# Shaping a minibinder for ribonuclease VapC

The target is ribonuclease VapC from Synechococcales: MSGCLLDVNVWVAAAFELHPAHRTAQALLVNGFTTSPALFCHATQQSFLSLVSTPTISRAYGVGVLSNRDALAALAAFQSLPQVEWIDEPLDLEALWWSMAGMKEAAPKRWMDAYLAAFAIRTSTQLVTLDQDFRQFLGAGLDLRLLGVDAS

The starting design is a minibinder of 74 residues: MEALRRRLRAAFDSFPDDSAARRIYRVVLLMLLQLEVAREELGDDEEAARRRARELRDVPREELEAMLERRAAQ

Structure prediction before any mutation:
Amino acid sequence: MSGCLLDVNVWVAAAFELHPAHRTAQALLVNGFTTSPALFCHATQQSFLSLVSTPTISRAYGVGVLSNRDALAALAAFQSLPQVEWIDEPLDLEALWWSMAGMKEAAPKRWMDAYLAAFAIRTSTQLVTLDQDFRQFLGAGLDLRLLGVDAS
Amino acid sequence: MEALRRRLRAAFDSFPDDSAARRIYRVVLLMLLQLEVAREELGDDEEAARRRARELRDVPREELEAMLERRAAQ
Repeated sequence: MSGCLLDVNVWVAAAFELHPAHRTAQALLVNGFTTSPALFCHATQQSFLSLVSTPTISRAYGVGVLSNRDALAALAAFQSLPQVEWIDEPLDLEALWWSMAGMKEAAPKRWMDAYLAAFAIRTSTQLVTLDQDFRQFLGAGLDLRLLGVDAS
Repeated sequence: MEALRRRLRAAFDSFPDDSAARRIYRVVLLMLLQLEVAREELGDDEEAARRRARELRDVPREELEAMLERRAAQ
């Protein structure tokens, strides 16, 4: 198994204790990657830095405002975990990505979703996400793991 | 993992008590402590490690550190 590409919403859930999926993301990072890594790519690193330094998001989860330096420190902390690795963008990504999102309608969210799905397909990694919309890519061969919010 | 844990703890301690960065570092330090305790206790037994991880989920950081110190003293 070549690893698990974690969508940014999983990293954000792991970062913020008050996130409704925090305990699920925490448990996954602690015990879910004993034989294969949890992966960042540049797209998820960029999204992580942007989201955690967005004041409306960090305030919503009770931590106040992260500066850009704080966001870099947070990313560095996660990347220091022994199960966390980085994966380079695959060659020949564009054809699959564009075929999955090149529809007649305006759907700007689909561009990033299709990018990550195509990335995972081309690298033979499992995409791990909180976003149920990724089910739309199962027919293209996506290996998908959906996480839920913490049980109360 | 001990050297990494010390570096993360030192970084955690260096932040002001009320900073947002400290709160995220606390989360990551907790994850590393839970990982270290589970691996020290259970090695490669994946099923037992999953059960243990659920038990450790609510254990305070200070108690996880104490568990590791007790094992190191043995």

The site on the target is largely helical. One side runs from H22 to N31 and the other from D70 to S80, with A14 to E17 and the loop from G62 to L66 nearby. All structures and outcomes here come from computation, not experiment. Each candidate is made from the current lead, the best design so far, and compared with it. Swaps are always in the binder.

## Helices 2 and 3 at the target surface

The model cannot place the starting binder on the target with confidence, so its residues have no known partners. What happens with A20→L and R26→L, both in helix 2? The candidate scores below the start, and the pair is dropped. Its placement is also uncertain, leaving no contacts to explain the result.

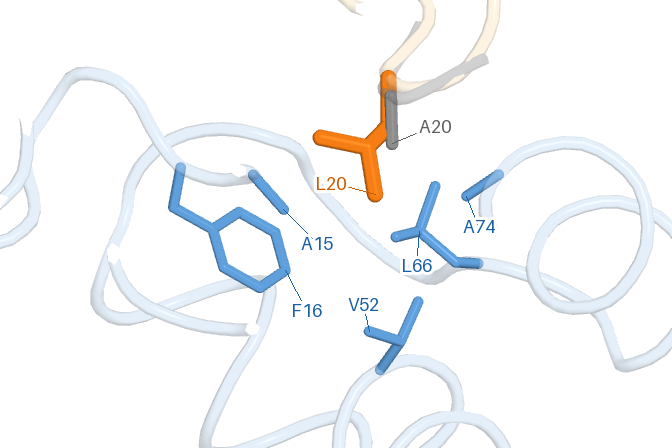
A20→L near target A15, F16 and L66, with the old binder laid onto the new pose, the old side chain gray, the new one orange and target residues blue. These views use one predicted model apiece and draw its polar contacts as dashes; some don't hold up in repeat predictions, and the text doesn't count them.

What about V28→Y, which puts a large aromatic ring on the same helix? It is predicted to impair binding, so valine stays. Neither version settles on the target reliably enough to show why.

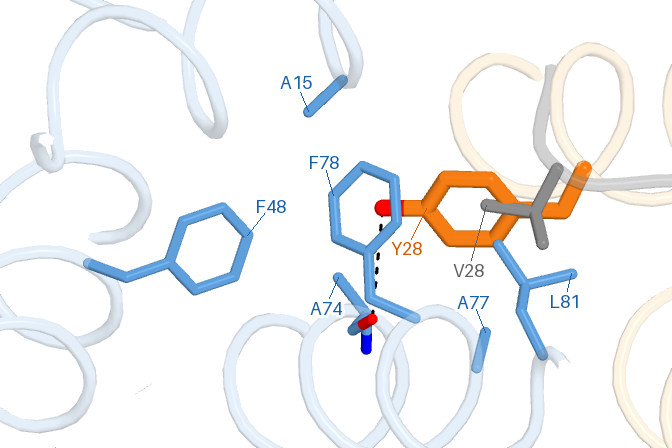
V28→Y with target A74, A77, F78 and L81.

In helix 3, how does trading a charge for a hydrocarbon through R57→L turn out? This candidate is more likely to bind, by the model, and becomes the current lead. The binder now has a defined position, with L57 against target Q26, A27 and V30. Leucine probably suits this largely nonpolar patch because, unlike arginine, it has no charge to pull out of water.

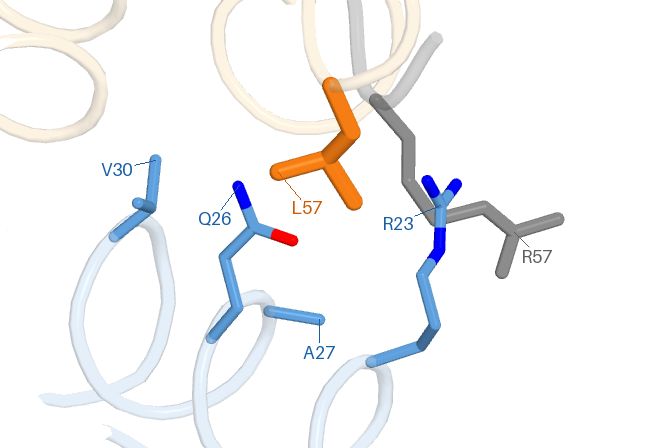
R57→L with target R23, Q26, A27 and V30.

Binder Y25 in helix 2 lies on target A73 and A77 and hydrogen-bonds to the A73 backbone. What does removing its hydroxyl with Y25→F do? The swap is predicted to be harmless but no real gain, so tyrosine stays. Phenylalanine covers both alanines, while contacts elsewhere come and go. The ring may matter more than the hydrogen bond.

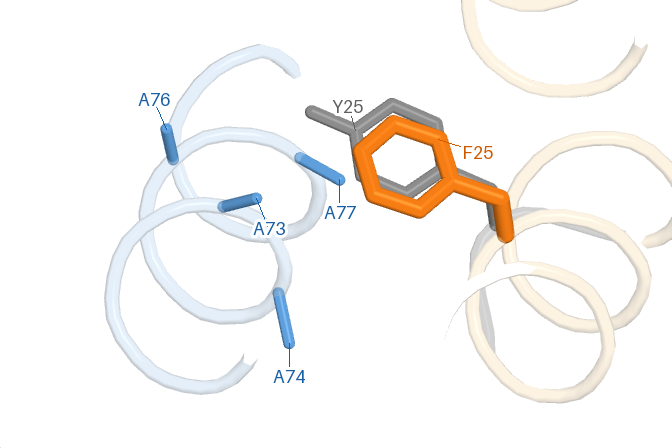
Y25→F with target A73, A74, A76 and A77.

Binder R23 in helix 2 hydrogen-bonds to the backbone of target G62 and touches V63, while binder R50 in helix 3 meets target N31 and T34. How do R23→K and R50→W fare together? They are predicted to improve binding, and both are carried forward. Lysine preserves the old interactions, and tryptophan spreads over target A27, L28, N31 and G32. Its broad ring is a plausible source of the gain, though this candidate cannot separate the swaps.

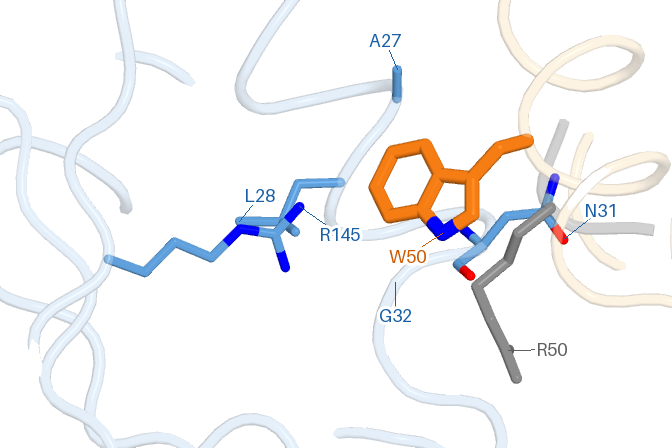
R50→W with target A27, L28, N31, G32 and R145, the old binder laid onto the new pose.

Binder A21 in helix 2 touches only target D70. What follows from enlarging it with A21→L? The candidate scores above the current lead and replaces it. Leucine keeps that contact and reaches target A73 and A74, whose small side chains probably leave room for a larger nonpolar partner. Binder I24 also gains contact with target F16.

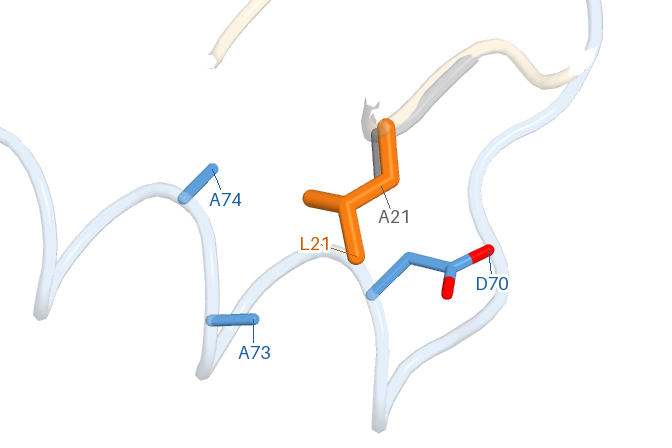
A21→L with target D70, A73 and A74.

## Along helix 2 and its neighbours

Further along helix 2, binder Q34 hydrogen-bonds to target Q26 and rests on V30. Does Q34→M change the prediction? It scores about level with the current lead and is not adopted. Methionine retains the contact with target V30 without the hydrogen bond, suggesting that this bond is dispensable.

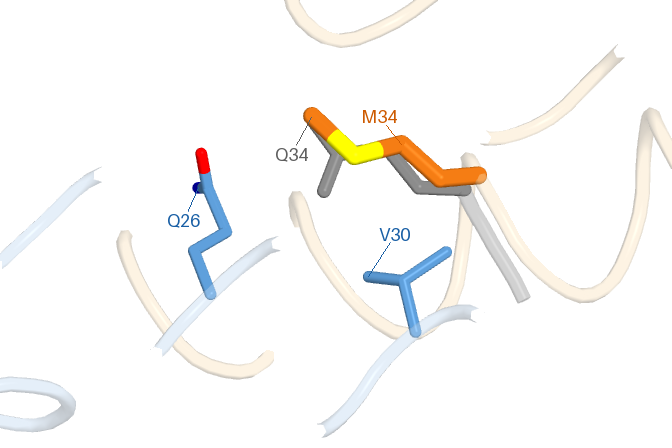
Q34→M with target Q26 and V30.

Binder K23 reaches the backbone of target G62 and lies along V63. What is the effect of K23→T? The swap is predicted to be harmful, and lysine remains. Threonine loses the hydrogen bond and only grazes target V63, probably because it is too short to span the gap. Binder I24 also parts from target F16.

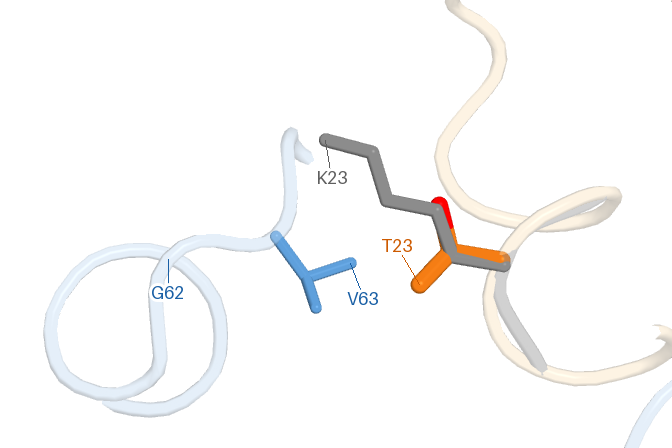
K23→T with target G62 and V63.

In helix 1, binder L8 just brushes target S80. How does the more flexible side chain of L8→M do? It scores below the current lead and is set aside. Methionine does settle against target A77, so the contacts offer no clear reason for the decline.

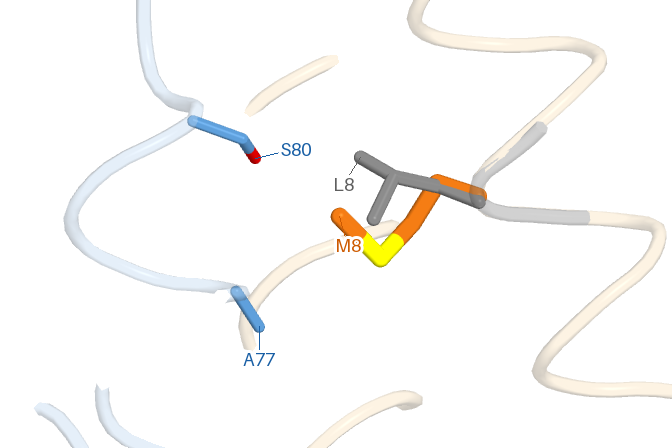
L8→M with target A77 and S80.

Binder V27 in helix 2 sits against target H22, with acidic E17 nearby. What does the positive charge of V27→K bring? The candidate is less likely to bind, by the model, and is dropped. Lysine touches both target residues but forms no salt bridge, and binder L35 loses target V30. The charge may be partly shielded from water without enough compensation.

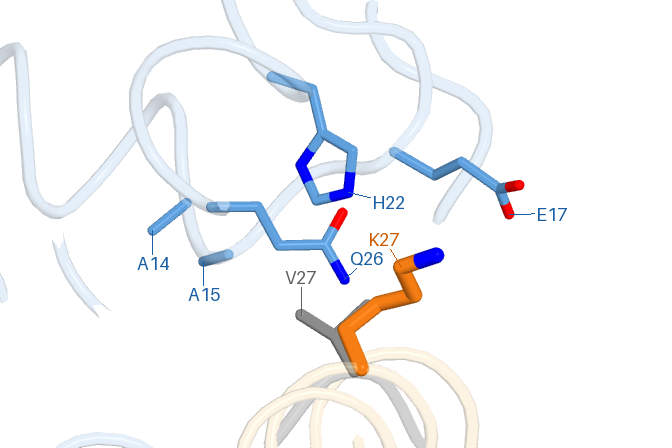
V27→K with target E17, H22 and Q26.

Binder L42, in the loop after helix 2, has no consistent partner at this stage. Does L42→M matter? Predicted binding is essentially unchanged, so leucine stays. Methionine finds no lasting contact either, although binder A53 picks up target V30.

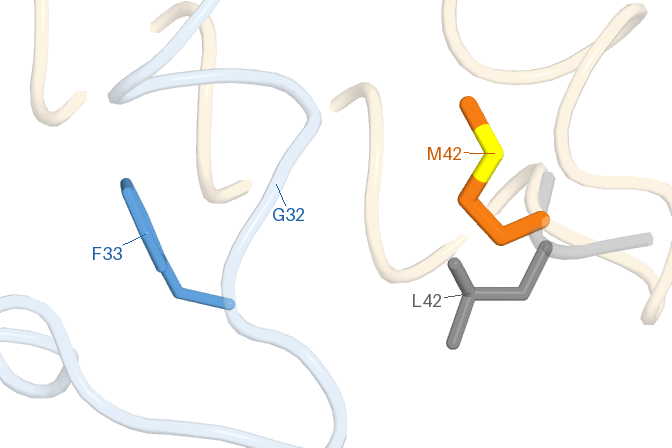
L42→M near target G32 and F33.

Binder I24 in helix 2 contacts target A15, F16 and A74. How does this nonpolar patch respond to I24→W? The candidate scores far below the current lead and is discarded. The model can no longer place the binder reliably. Tryptophan is probably too bulky for the space that isoleucine occupies.

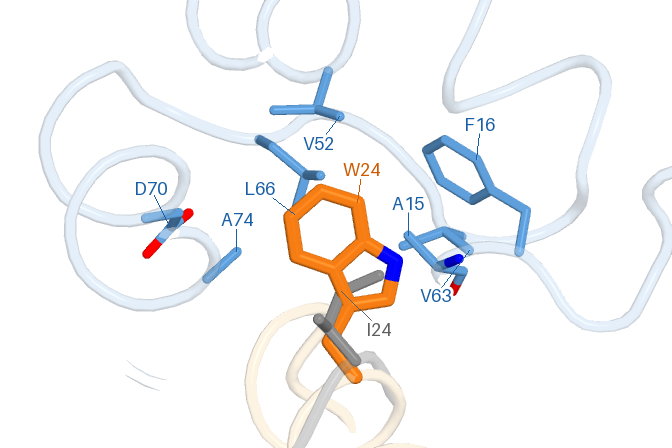
I24→W among target A15, F16, V63, L66 and A74.

Binder L8 lightly touches target S80, and binder R54 in helix 3 skims target R23 and A27. What comes of pairing L8→I with R54→Q? Together they are predicted to impair binding severely, and neither is kept. Isoleucine grazes target A77 and S80, while glutamine holds no contact. Binder V28 loses target L81, and like charges approach: binder E63 near target E17, and binder R70 near target R23. Repulsion may contribute, but neither swap can be singled out.

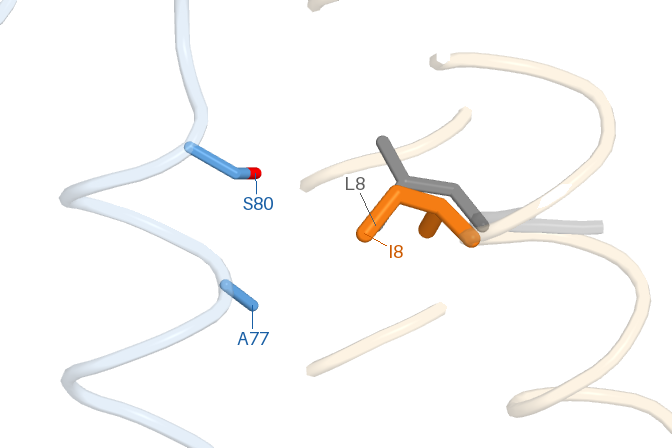
L8→I with target A77 and S80.

In the current lead, binder V28 lies among target A77, F78 and L81. What does V28→R do there? It is predicted to be very harmful, so valine is retained. The binder loses its well-defined placement, probably because a long, charged side chain fits poorly in this hydrophobic hollow. Tyrosine's earlier result is also consistent with limited room.

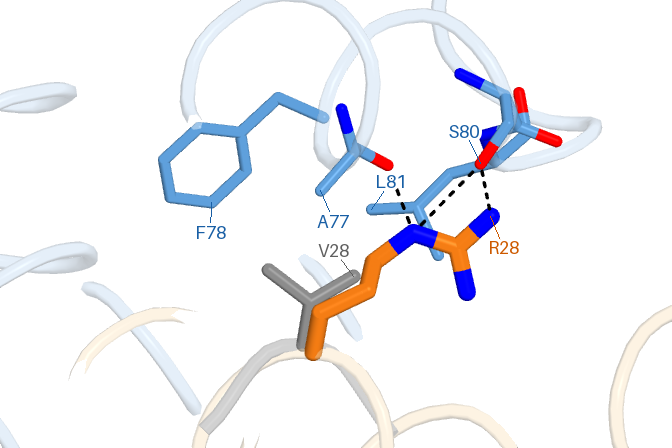
V28→R with target A77, F78, S80 and L81.

Binder K23 bonds to target G62 and touches V63, while binder A38, toward the other end of helix 2, just reaches target V30. How does K23→N with A38→Y compare? The candidate is less likely to bind, by the model, and the current lead stands. Asparagine keeps target V63 but loses the hydrogen bond, and tyrosine only brushes target N31 and T34. The shorter reach at position 23 recalls threonine, though either swap could be responsible.

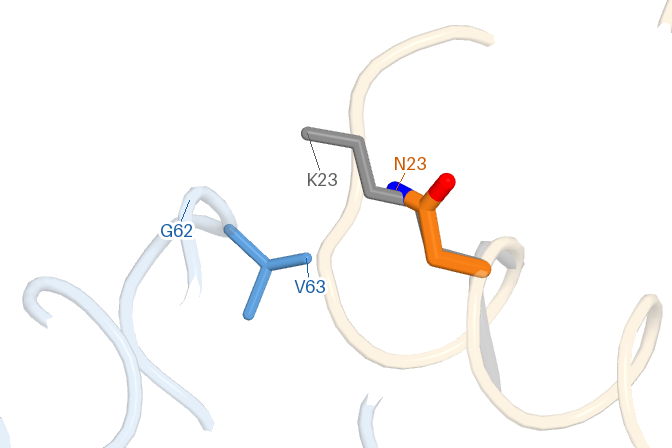
K23→N with target G62 and V63.

## Helix 3 and its surroundings

Binder L57 now rests on target R23 and Q26, and binder K23 still meets target G62 and V63. What happens with K23→R plus L57→A? The pair scores below the current lead and is dropped. Arginine touches target V63, this time without the hydrogen bond. Alanine's backbone bonds to target R23, but leucine's packing is gone, and binder L32 loses target L81. Lost packing is a plausible cause, although the two effects are entangled.

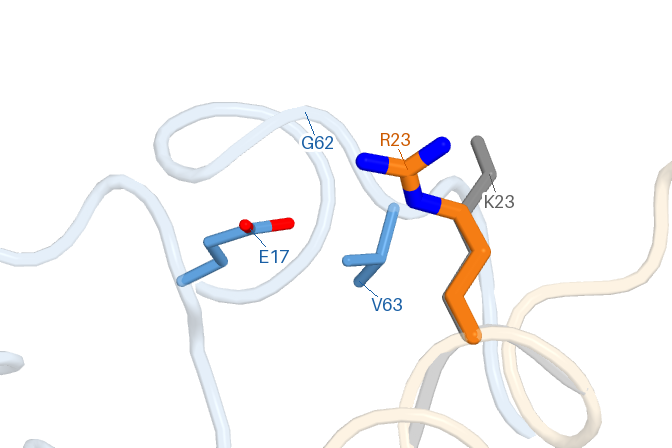
K23→R with target E17, G62 and V63.

Binder D58 in helix 3 forms a salt bridge with target R23. What if D58→E keeps the charge and adds a carbon? This is predicted to impair binding, so aspartate stays. Glutamate makes no stable contact, which suggests that the bridge depends on side-chain length as well as charge.

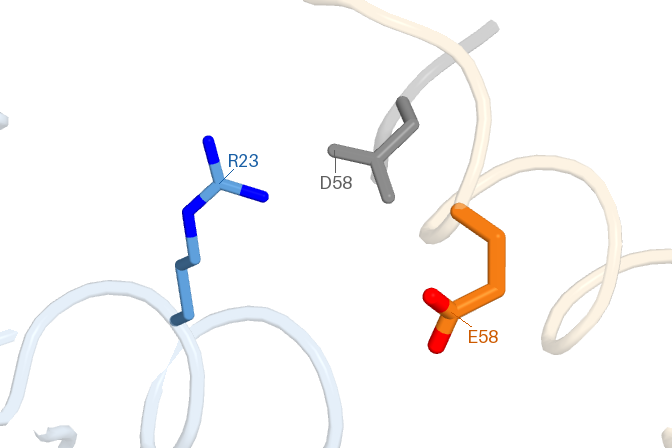
D58→E with target R23.

Binder R61 in helix 4 has no regular partner on the target. What does reversing its charge with R61→E do? The swap is predicted to be helpful, and this candidate becomes the current lead. Glutamate has no regular partner either, though binder A53 gains target V30. That contact also appears with the neutral L42→M, so contacts do not explain the gain. A longer-range charge effect is possible.

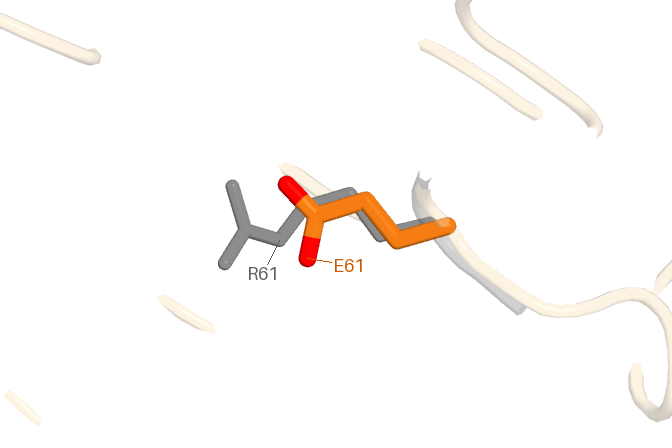
R61→E, with no target residue close enough to be drawn.

Binder W50 now lies across target A27, L28 and R145. How does the smaller, polar side chain of W50→Q fare? It scores below the current lead and is not kept. Glutamine makes only glancing contact with target N31, and binder L42 loses target G32. This single swap suggests that tryptophan's broad surface is valuable here.

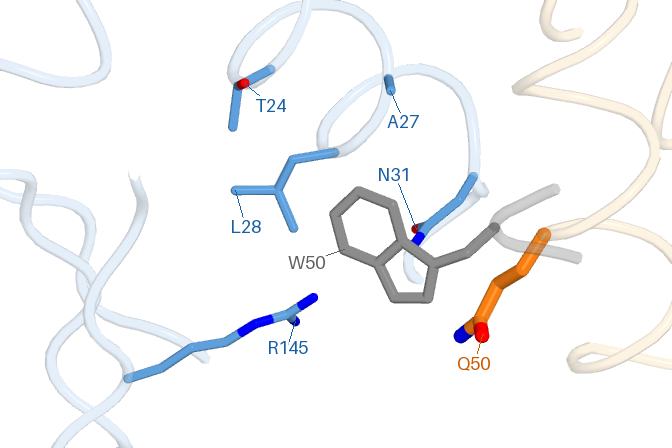
W50→Q with target A27, L28, N31 and R145.

## The whole interface

The best design carries A21→L, R23→K, R50→W, R57→L and R61→E. It scores far above the start and has a confidently predicted interface.

Its sequence is: MEALRRRLRAAFDSFPDDSALRKIYRVVLLMLLQLEVAREELGDDEEAAWRRARELLDVPEEELEAMLERRAAQ

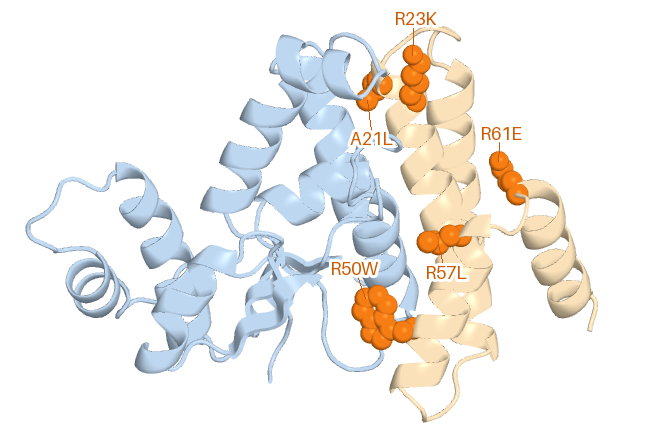
The final complex, with the target pale blue, the binder pale orange and the side chains that differ from the start as orange spheres.

The predictions favor a binder that covers this site with two largely nonpolar helical faces. On binder helix 2, that means leucine at 21 over the target's alanines, compact hydrophobic residues at 24 and 28, and a ring at 25, with M31, L32 and L35 extending the packing. On helix 3, they favor broad tryptophan at 50 and leucine at 57.

At the edges, they favor polar groups of suitable length: binder K23 for the backbone of target G62, and binder D58 for target R23. Binder R26 and E46 add modelled salt bridges to target E17 and R145, and glutamate is preferred to arginine at binder position 61. Binder positions 34 and 42 tolerate methionine. The changes to avoid, by these predictions, are bulky residues at 24 or 28, positive charges at 27 or 28, short side chains at 23, a longer acid at 58, and replacing the leucine at 8 with methionine or the ring at 50 with glutamine.